A tryptophan on a helix is the landmark of this site on the SCP2 domain-containing protein from Vagococcus. Around it lie a glutamate on the same helix, a loop and a stretch of β-strand. The binder is a nanobody (VHH) of 126 residues.

Target sequence, possibly one domain of the protein: MLEERRKAEMISHELLRYFFTQRTKGIQMSIVFEDNQFVVTVQGEMANSPQDLEDFTWLLSVERDPDLDEYAEGLVGTHHEAEDFALLGIMTDKAEVDFTEGKLTVKLYRAFLFQK

Starting nanobody: QVQLVESGGGLVQAGGSLRLSCAASGRTRALQAMGWFRQAQGKEREFVATITWFGDRTYYTNSVKGRFTISRDDATNTVYLQMNSLKPEDTAIYYCAAALVTYSDGNLEPSGYDYWGQGTQVTVSS

A model of the two together, with the target as the first chain:
């Protein structure tokens, strides 16, 4: 569980970086731990849908790879390229991306893996 | 990178029913919405129905409300369009479409979709 709390912190940090690259008026965030997963939600108000939103969604869709969790952790906060948001895909199972009435919402889901 | 395959089209008499399926393959994790459009001969492609992942919202064009139902099966990455009480004016090629982002209008325009199937013909005879 402590490892998963650290993962939630890192995922939240990277997701916030995307929102900060978009001229948002305000950001609201939640992290919810459920029995078998956690969910990170970030919402930001902005005038227009980001021009790179489809590219961002595509990067979020990179398949999760638990074997790369440690590698992805080492790269969080060091990226200078758009492809670095693929780290969110590597660390998560599902992403939901919505732009409705001037509000961008991104939800990232990560299931707990309790296998030996 | 995403492929959409429609099935279930065919010839049916007015008042009949058909169920269209659209199976998505490839990088399906990227998809945020899927929907159905149709194009009758000599007309522009028009919105029929859409379903979004965010909020599990469904949207229908007015002429099909109460007759058509869109649904999805997450386990198979498949979207269905159940078409009841079919009318001759429903005759068209039906296209499945998929989008990388959900928009405020529920992706009611063709420009909001990134991937398209090849279409399946639905013909409703009187």
């Amino acid at each position: 569980m402590l490892e998963e709390r650290r993962k939630a912190e890192m995922i939240s940090h990277e997701l916030l970086r995307y929102f900060f690259t978009q001229r948002t008026k305000g950001i609201q965030m939640s992290i919810v731990f459920e029995d078998n997963q956690f969910v990170v939600t970030v919402q930001g108000e902005m005038a227009n849908s980001p021009q790179d939103l489809e590219d961002f969604t595509w990067l979020l869709s990179v398949e999760r790879d638990p074997d790369l969790d440690e590698y992805a952790e080492g790269l969080v906060g060091t990226h200078h390229e758009a492809e670095d948001f693929a780290l969110l895909g590597i660390m998560t199972d599902k992403a939901e991306v919505d732009f409705t009435e001037g509000k961008l919402t991104v939800k990232l889901y990560r299931a707990f893996l309790f296998q030996k | 990178q995403v492929q959409l395959v429609e099935s279930g089209g065919g010839l049916v008499q007015a008042g009949g029913s058909l169920r269209l399926s659209c199976a998505a393959s490839g990088r399906t994790r990227a998809l945020q919405a899927m929907g159905w459009f149709r194009q009758a001969q000599g007309k522009e492609r028009e919105f029929v129905a859409t379903i979004t992942w965010f909020g599990d919202r469904t949207y229908y064009t007015n002429s099909v409300k109460g007759r058509f139902t869109i649904s999805r099966d997450d386990a198979t990455n498949t979207v269905y369009l159940q078409m009841n009480s079919l009318k001759p004016e429903d005759t068209a090629i039906y296209y499945c479409a998929a989008a990388l982002v959900t928009y405020s209008d529920g992706n009611l325009e063709p420009s909001g979709y990134d991937y398209w199937g090849q279409g399946t013909q639905v013909t409703v005879s009187s």

Every structure and binding outcome here comes from computation, not measurement. Numbering runs sequentially along each chain rather than by an antibody scheme. Each trial modifies the running best and is compared with it.

Trial 1 is Y103W in CDR3, where the tyrosine only grazes target E54, D98, F99 and T100. With this replacement, predicted affinity stays about the same. The tryptophan packs against target S49, L53 and F99, while binder Q1 leaves target W58. The added packing brings no clear net gain, and the starting design remains the running best.

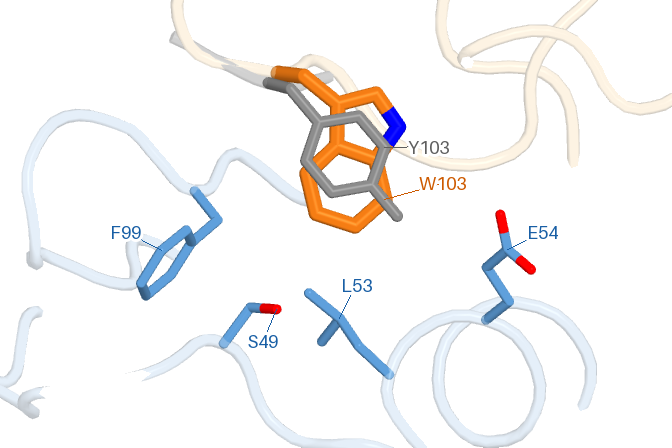
Y103W near target S49, L53, E54 and F99, with the old side chain gray, the new one orange and target residues blue. Dashes in these pictures mark polar contacts in a single prediction; the text counts only contacts that most of the models share.

Trial 2 is S104G in CDR3, where the serine rests against target T100. If it is introduced, the predicted verdict for binding is improvement. The glycine's backbone hydrogen-bonds to T100, and binder Y103 settles onto target F99. Removing the side chain probably lets the loop lie closer to the strand. S104G is carried forward.

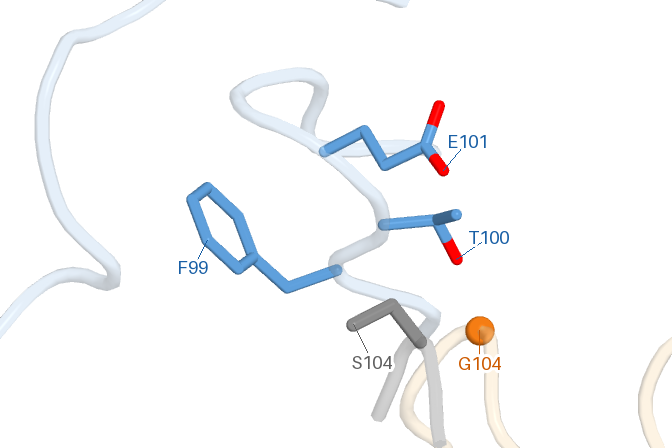
S104G beside target F99, T100 and E101.

Trial 3 is G104L, replacing the glycine that bonds to target T100. Once it is introduced, the modelled interaction weakens. Leucine packs on T100 but loses the hydrogen bond, and binder R29 loses its bond to the backbone of target D93. Bulk here seems to hold the loop off the strand, so glycine stays.

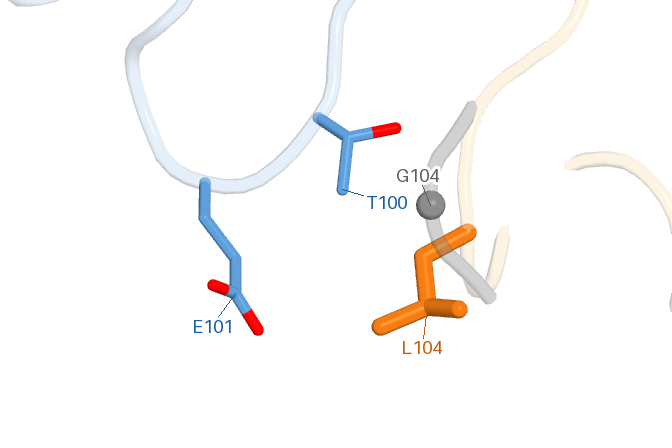
G104L beside target T100 and E101.

Trial 4 changes the binder by A30T in CDR1, where the alanine sits against target W58. What follows is a large predicted impairment. Threonine bonds to the backbone of target T57 and touches L60 and S61, and binder Y103 gains a bond to target E54. However, the packing on W58 goes, as does that of binder Q32 on T57. The branched side chain may be too large for this spot, and alanine is kept.

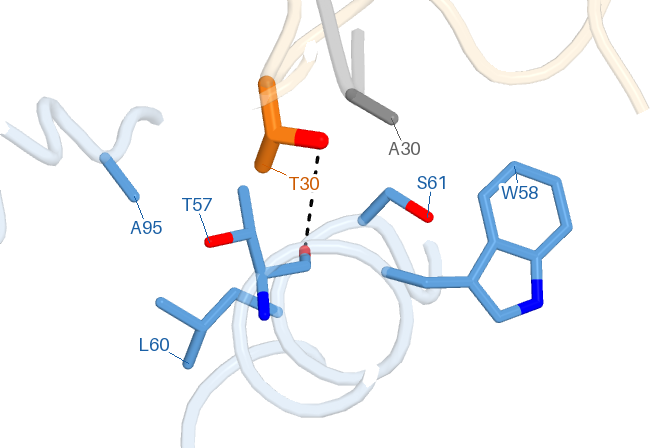
A30T among target T57, W58, L60, S61 and A95.

Trial 5 is A30M, at the same alanine against target W58. In this event, affinity is expected to fall sharply. The complex cannot be modelled with confidence, so there are no new contacts to interpret. Both a polar and a nonpolar enlargement fare badly, which suggests that size is the constraint. The replacement is dropped.

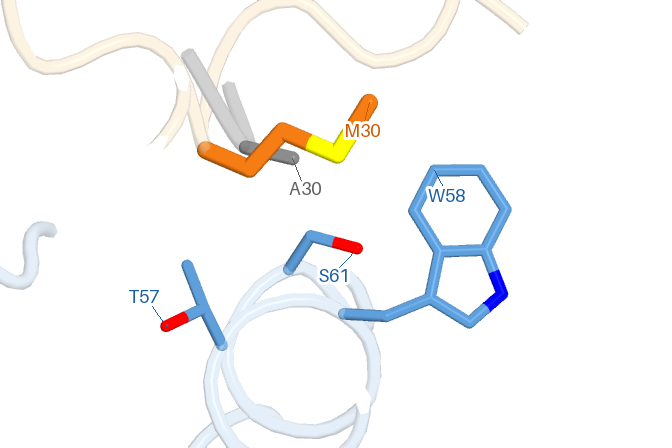
A30M near target T57, W58 and S61.

Trial 6 is R27S in CDR1. The arginine lies along target W58, S61 and V62, hydrogen-bonding to S61 and the W58 backbone. If serine takes its place, the computed verdict is impairment. Only the packing on W58 survives, probably because serine is too short to span the helix end and the loop beyond. Arginine stays.

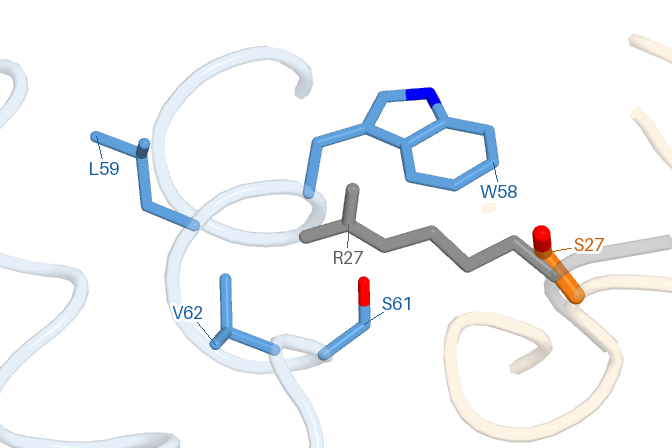
R27S near target W58, L59, S61 and V62.

Trial 7 pairs F54L in CDR2 with Y115L in CDR3. The phenylalanine covers target D98, T105 and K107, while the tyrosine just brushes target W58. Once both are introduced, the predicted interaction weakens. Binder L54 keeps the same partners and adds target E96, while L115 has no lasting target contact. A flat ring may cover the strand surface better, but the effects of the two replacements cannot be separated. Neither is kept.

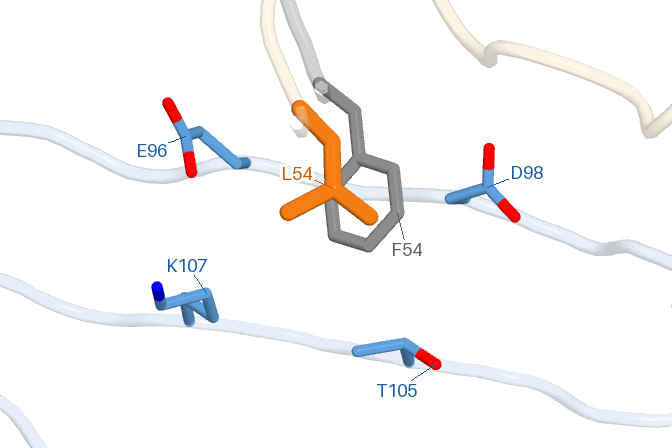
F54L over target E96, D98, T105 and K107.

Trial 8 changes the binder by R29K in CDR1 and Y103W in CDR3. The arginine bonds to the backbone of target L60, V62, T92 and D93, also bonds to the T92 side chain, and packs on S61 and D93. The tyrosine rests on target F99. What follows is a predicted enhancement. Lysine keeps the packing and bonds to the backbone of target L60, V62, G89 and T92, while tryptophan packs on target S49, L53 and F99. Elsewhere, binder T102 gives up hydrogen bonds to target D98 and the V97 backbone, and binder G104 loses its bond to target T100.

Lysine's compact charged tip may suit this cluster of backbone carbonyls. Y103W alone made little difference earlier, which points toward the lysine, but that was before S104G, and R29K is not tested alone. Both are carried forward.

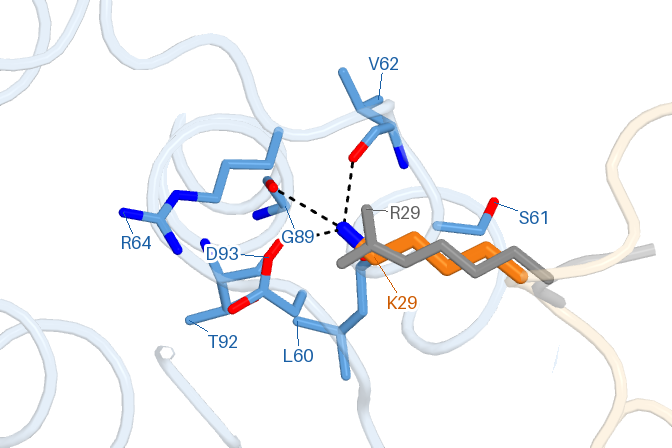
R29K among target L60, S61, V62, G89, T92 and D93.

Trial 9 is D114R in CDR3, where the aspartate sits close to the similarly charged target E54. With this replacement, affinity is predicted to increase. Arginine forms a salt bridge with E54, so the gain most likely comes from turning repulsion into attraction. D114R joins the running best.

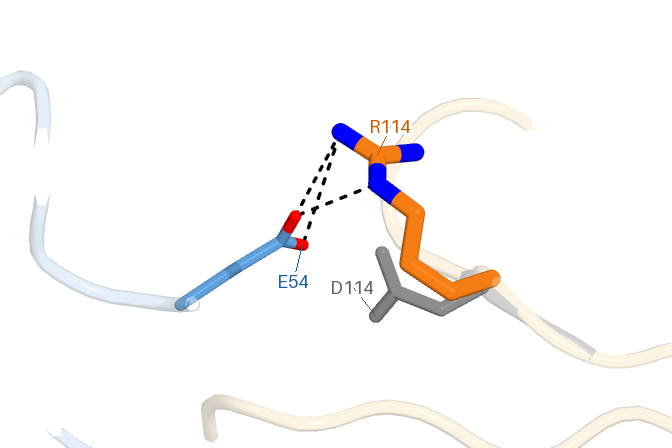
D114R facing target E54.

Trial 10 is T102V in CDR3. The threonine pairs its backbone with those of target V97 and F99 and packs on D98. If valine is introduced, the predicted verdict is severe impairment. Only the pairing with F99 remains, while binder L100 loses target T57 and binder V101 loses target V97. Valine has nearly the same shape but no hydroxyl, which may suit the acidic D98 or help shape the loop. Threonine is kept.

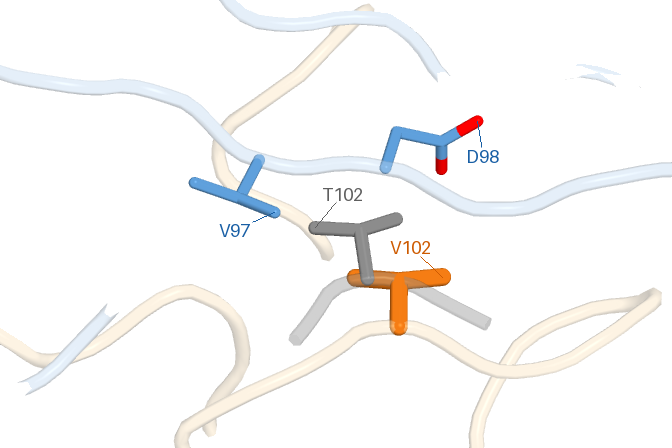
T102V beside target V97 and D98.

Trial 11 returns to G104L, with the glycine now paired backbone to backbone with target F99. Once leucine is introduced, the modelled interaction weakens. It packs on target T100 and E101, but the pairing is lost. As in trial 3, side-chain contact seems a poor trade for a close backbone approach, and glycine stays.

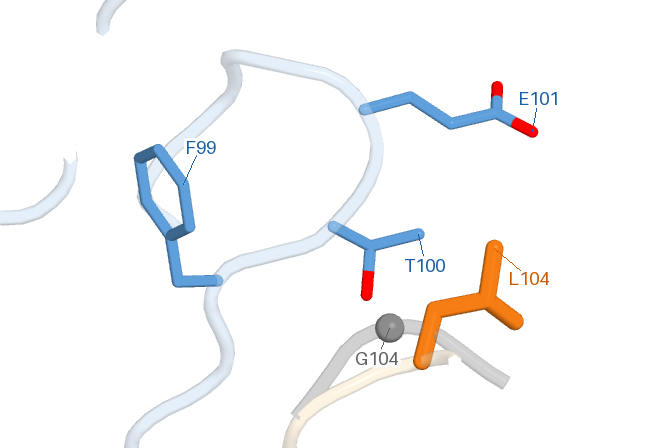
G104L beside target F99, T100 and E101.

Trial 12 changes the binder by Q32L in CDR1 and L100M in CDR3. The glutamine packs on target T57, E96 and V97 and bonds to the backbone of A95 and V97. The leucine packs on target E54, T57 and W58, with its backbone bonded to T57. What follows is a steep predicted loss of binding. No reliable pose emerges. A leucine side chain cannot make glutamine's hydrogen bonds, and methionine may fit the helix differently, so either could be responsible. Both are dropped.

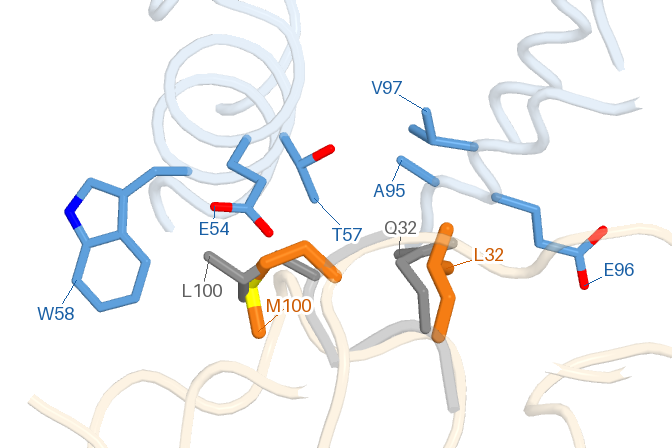
Q32L and L100M, with the variant laid onto the earlier design's pose, near target E54, T57, W58, A95, E96 and V97.

Trial 13 combines F54V with Y115L. The phenylalanine now covers target E96, D98, T105 and K107, and the tyrosine grazes target W58. In this event, affinity is expected to drop greatly. Binder V54 reaches only E96, and L115 still just skims W58. Binder R27 also loses its packing on target S61 and V62, and binder A30 leaves W58. Together with trial 7, this suggests that position 54 needs a broad side chain, though Y115L is present both times and may contribute. Neither is kept.

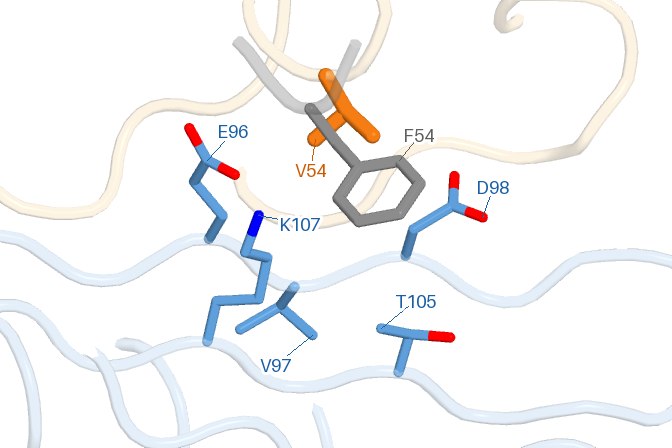
F54V near target E96, V97, D98, T105 and K107.

Trial 14 is L100I alone, at the leucine that packs on target E54, T57 and W58 and bonds to T57 through its backbone. If it is introduced, the computed verdict is strong impairment. Isoleucine retains only E54, and binder V101 loses target V97. Branching next to the backbone probably keeps it from lying along the helix as leucine does. Leucine stays.

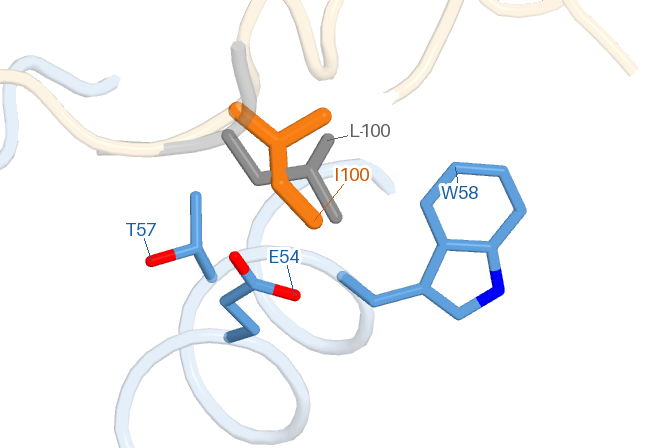
L100I against target E54, T57 and W58.

Trial 15 is W103K, replacing the ring that packs on target S49, L53 and F99. Once it is introduced, the predicted interaction weakens greatly. The nanobody shifts, and K103 packs on target D93 and bonds to the backbone of L60, V62, G89 and T92, the site previously held by binder K29. K29 loses its bond to L60, and binder R27 and T102 lose packing on target S61 and D98, respectively. Lysine probably suits the largely nonpolar patch poorly and is drawn to the carbonyls instead. Tryptophan is kept.

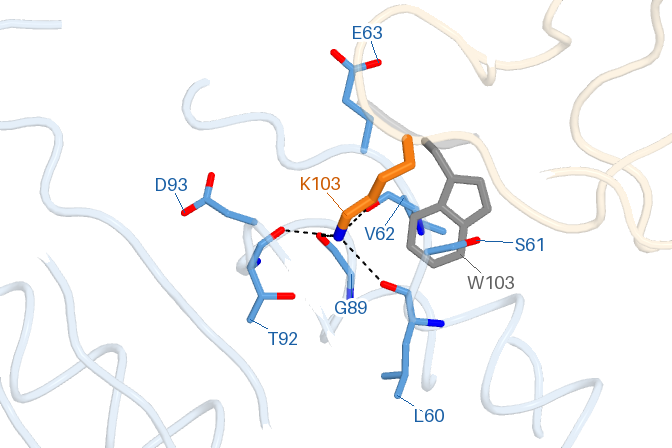
W103K, with the old binder laid onto the new pose, near target L60, S61, V62, G89, T92 and D93.

The best design overall comes from trial 9 and carries R29K, Y103W, S104G and D114R. It is predicted to bind far better than the start, with a confidently modelled interface.

Its sequence: QVQLVESGGGLVQAGGSLRLSCAASGRTKALQAMGWFRQAQGKEREFVATITWFGDRTYYTNSVKGRFTISRDDATNTVYLQMNSLKPEDTAIYYCAAALVTWGDGNLEPSGYRYWGQGTQVTVSS

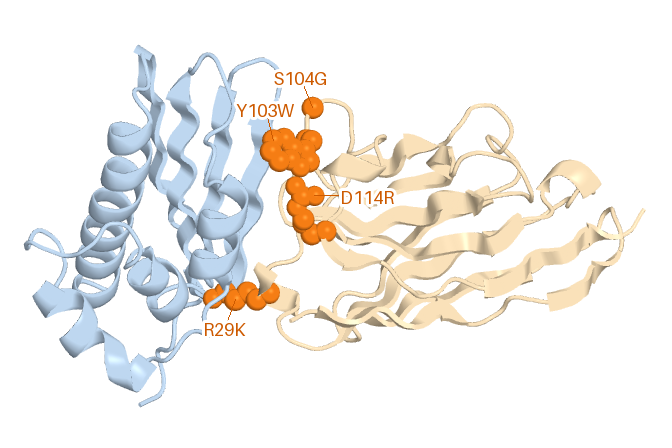
The whole final complex, with the target pale blue, the binder pale orange and side chains that differ from the start as orange spheres.

Against this target, the predictions favor a CDR3 that pairs with the strand at target V97 and F99, with threonine at binder position 102 and glycine at 104. Between them, they favor an aromatic residue at 103 near target L53 and F99. Along the target helix, they prefer leucine at binder 100, a small alanine at 30 against W58, a long arginine at 27, and a positive charge at 114 opposite E54.

Lysine at binder 29 appears to suit the backbone carbonyls of target L60, V62, G89 and T92. Glutamine at binder 32 and phenylalanine at 54 also look worth keeping, although all three are tested only alongside other replacements. The predictions disfavor larger side chains at binder 30 and 104, serine at 27, isoleucine at 100, valine at 102, lysine at 103 and a negative charge facing target E54.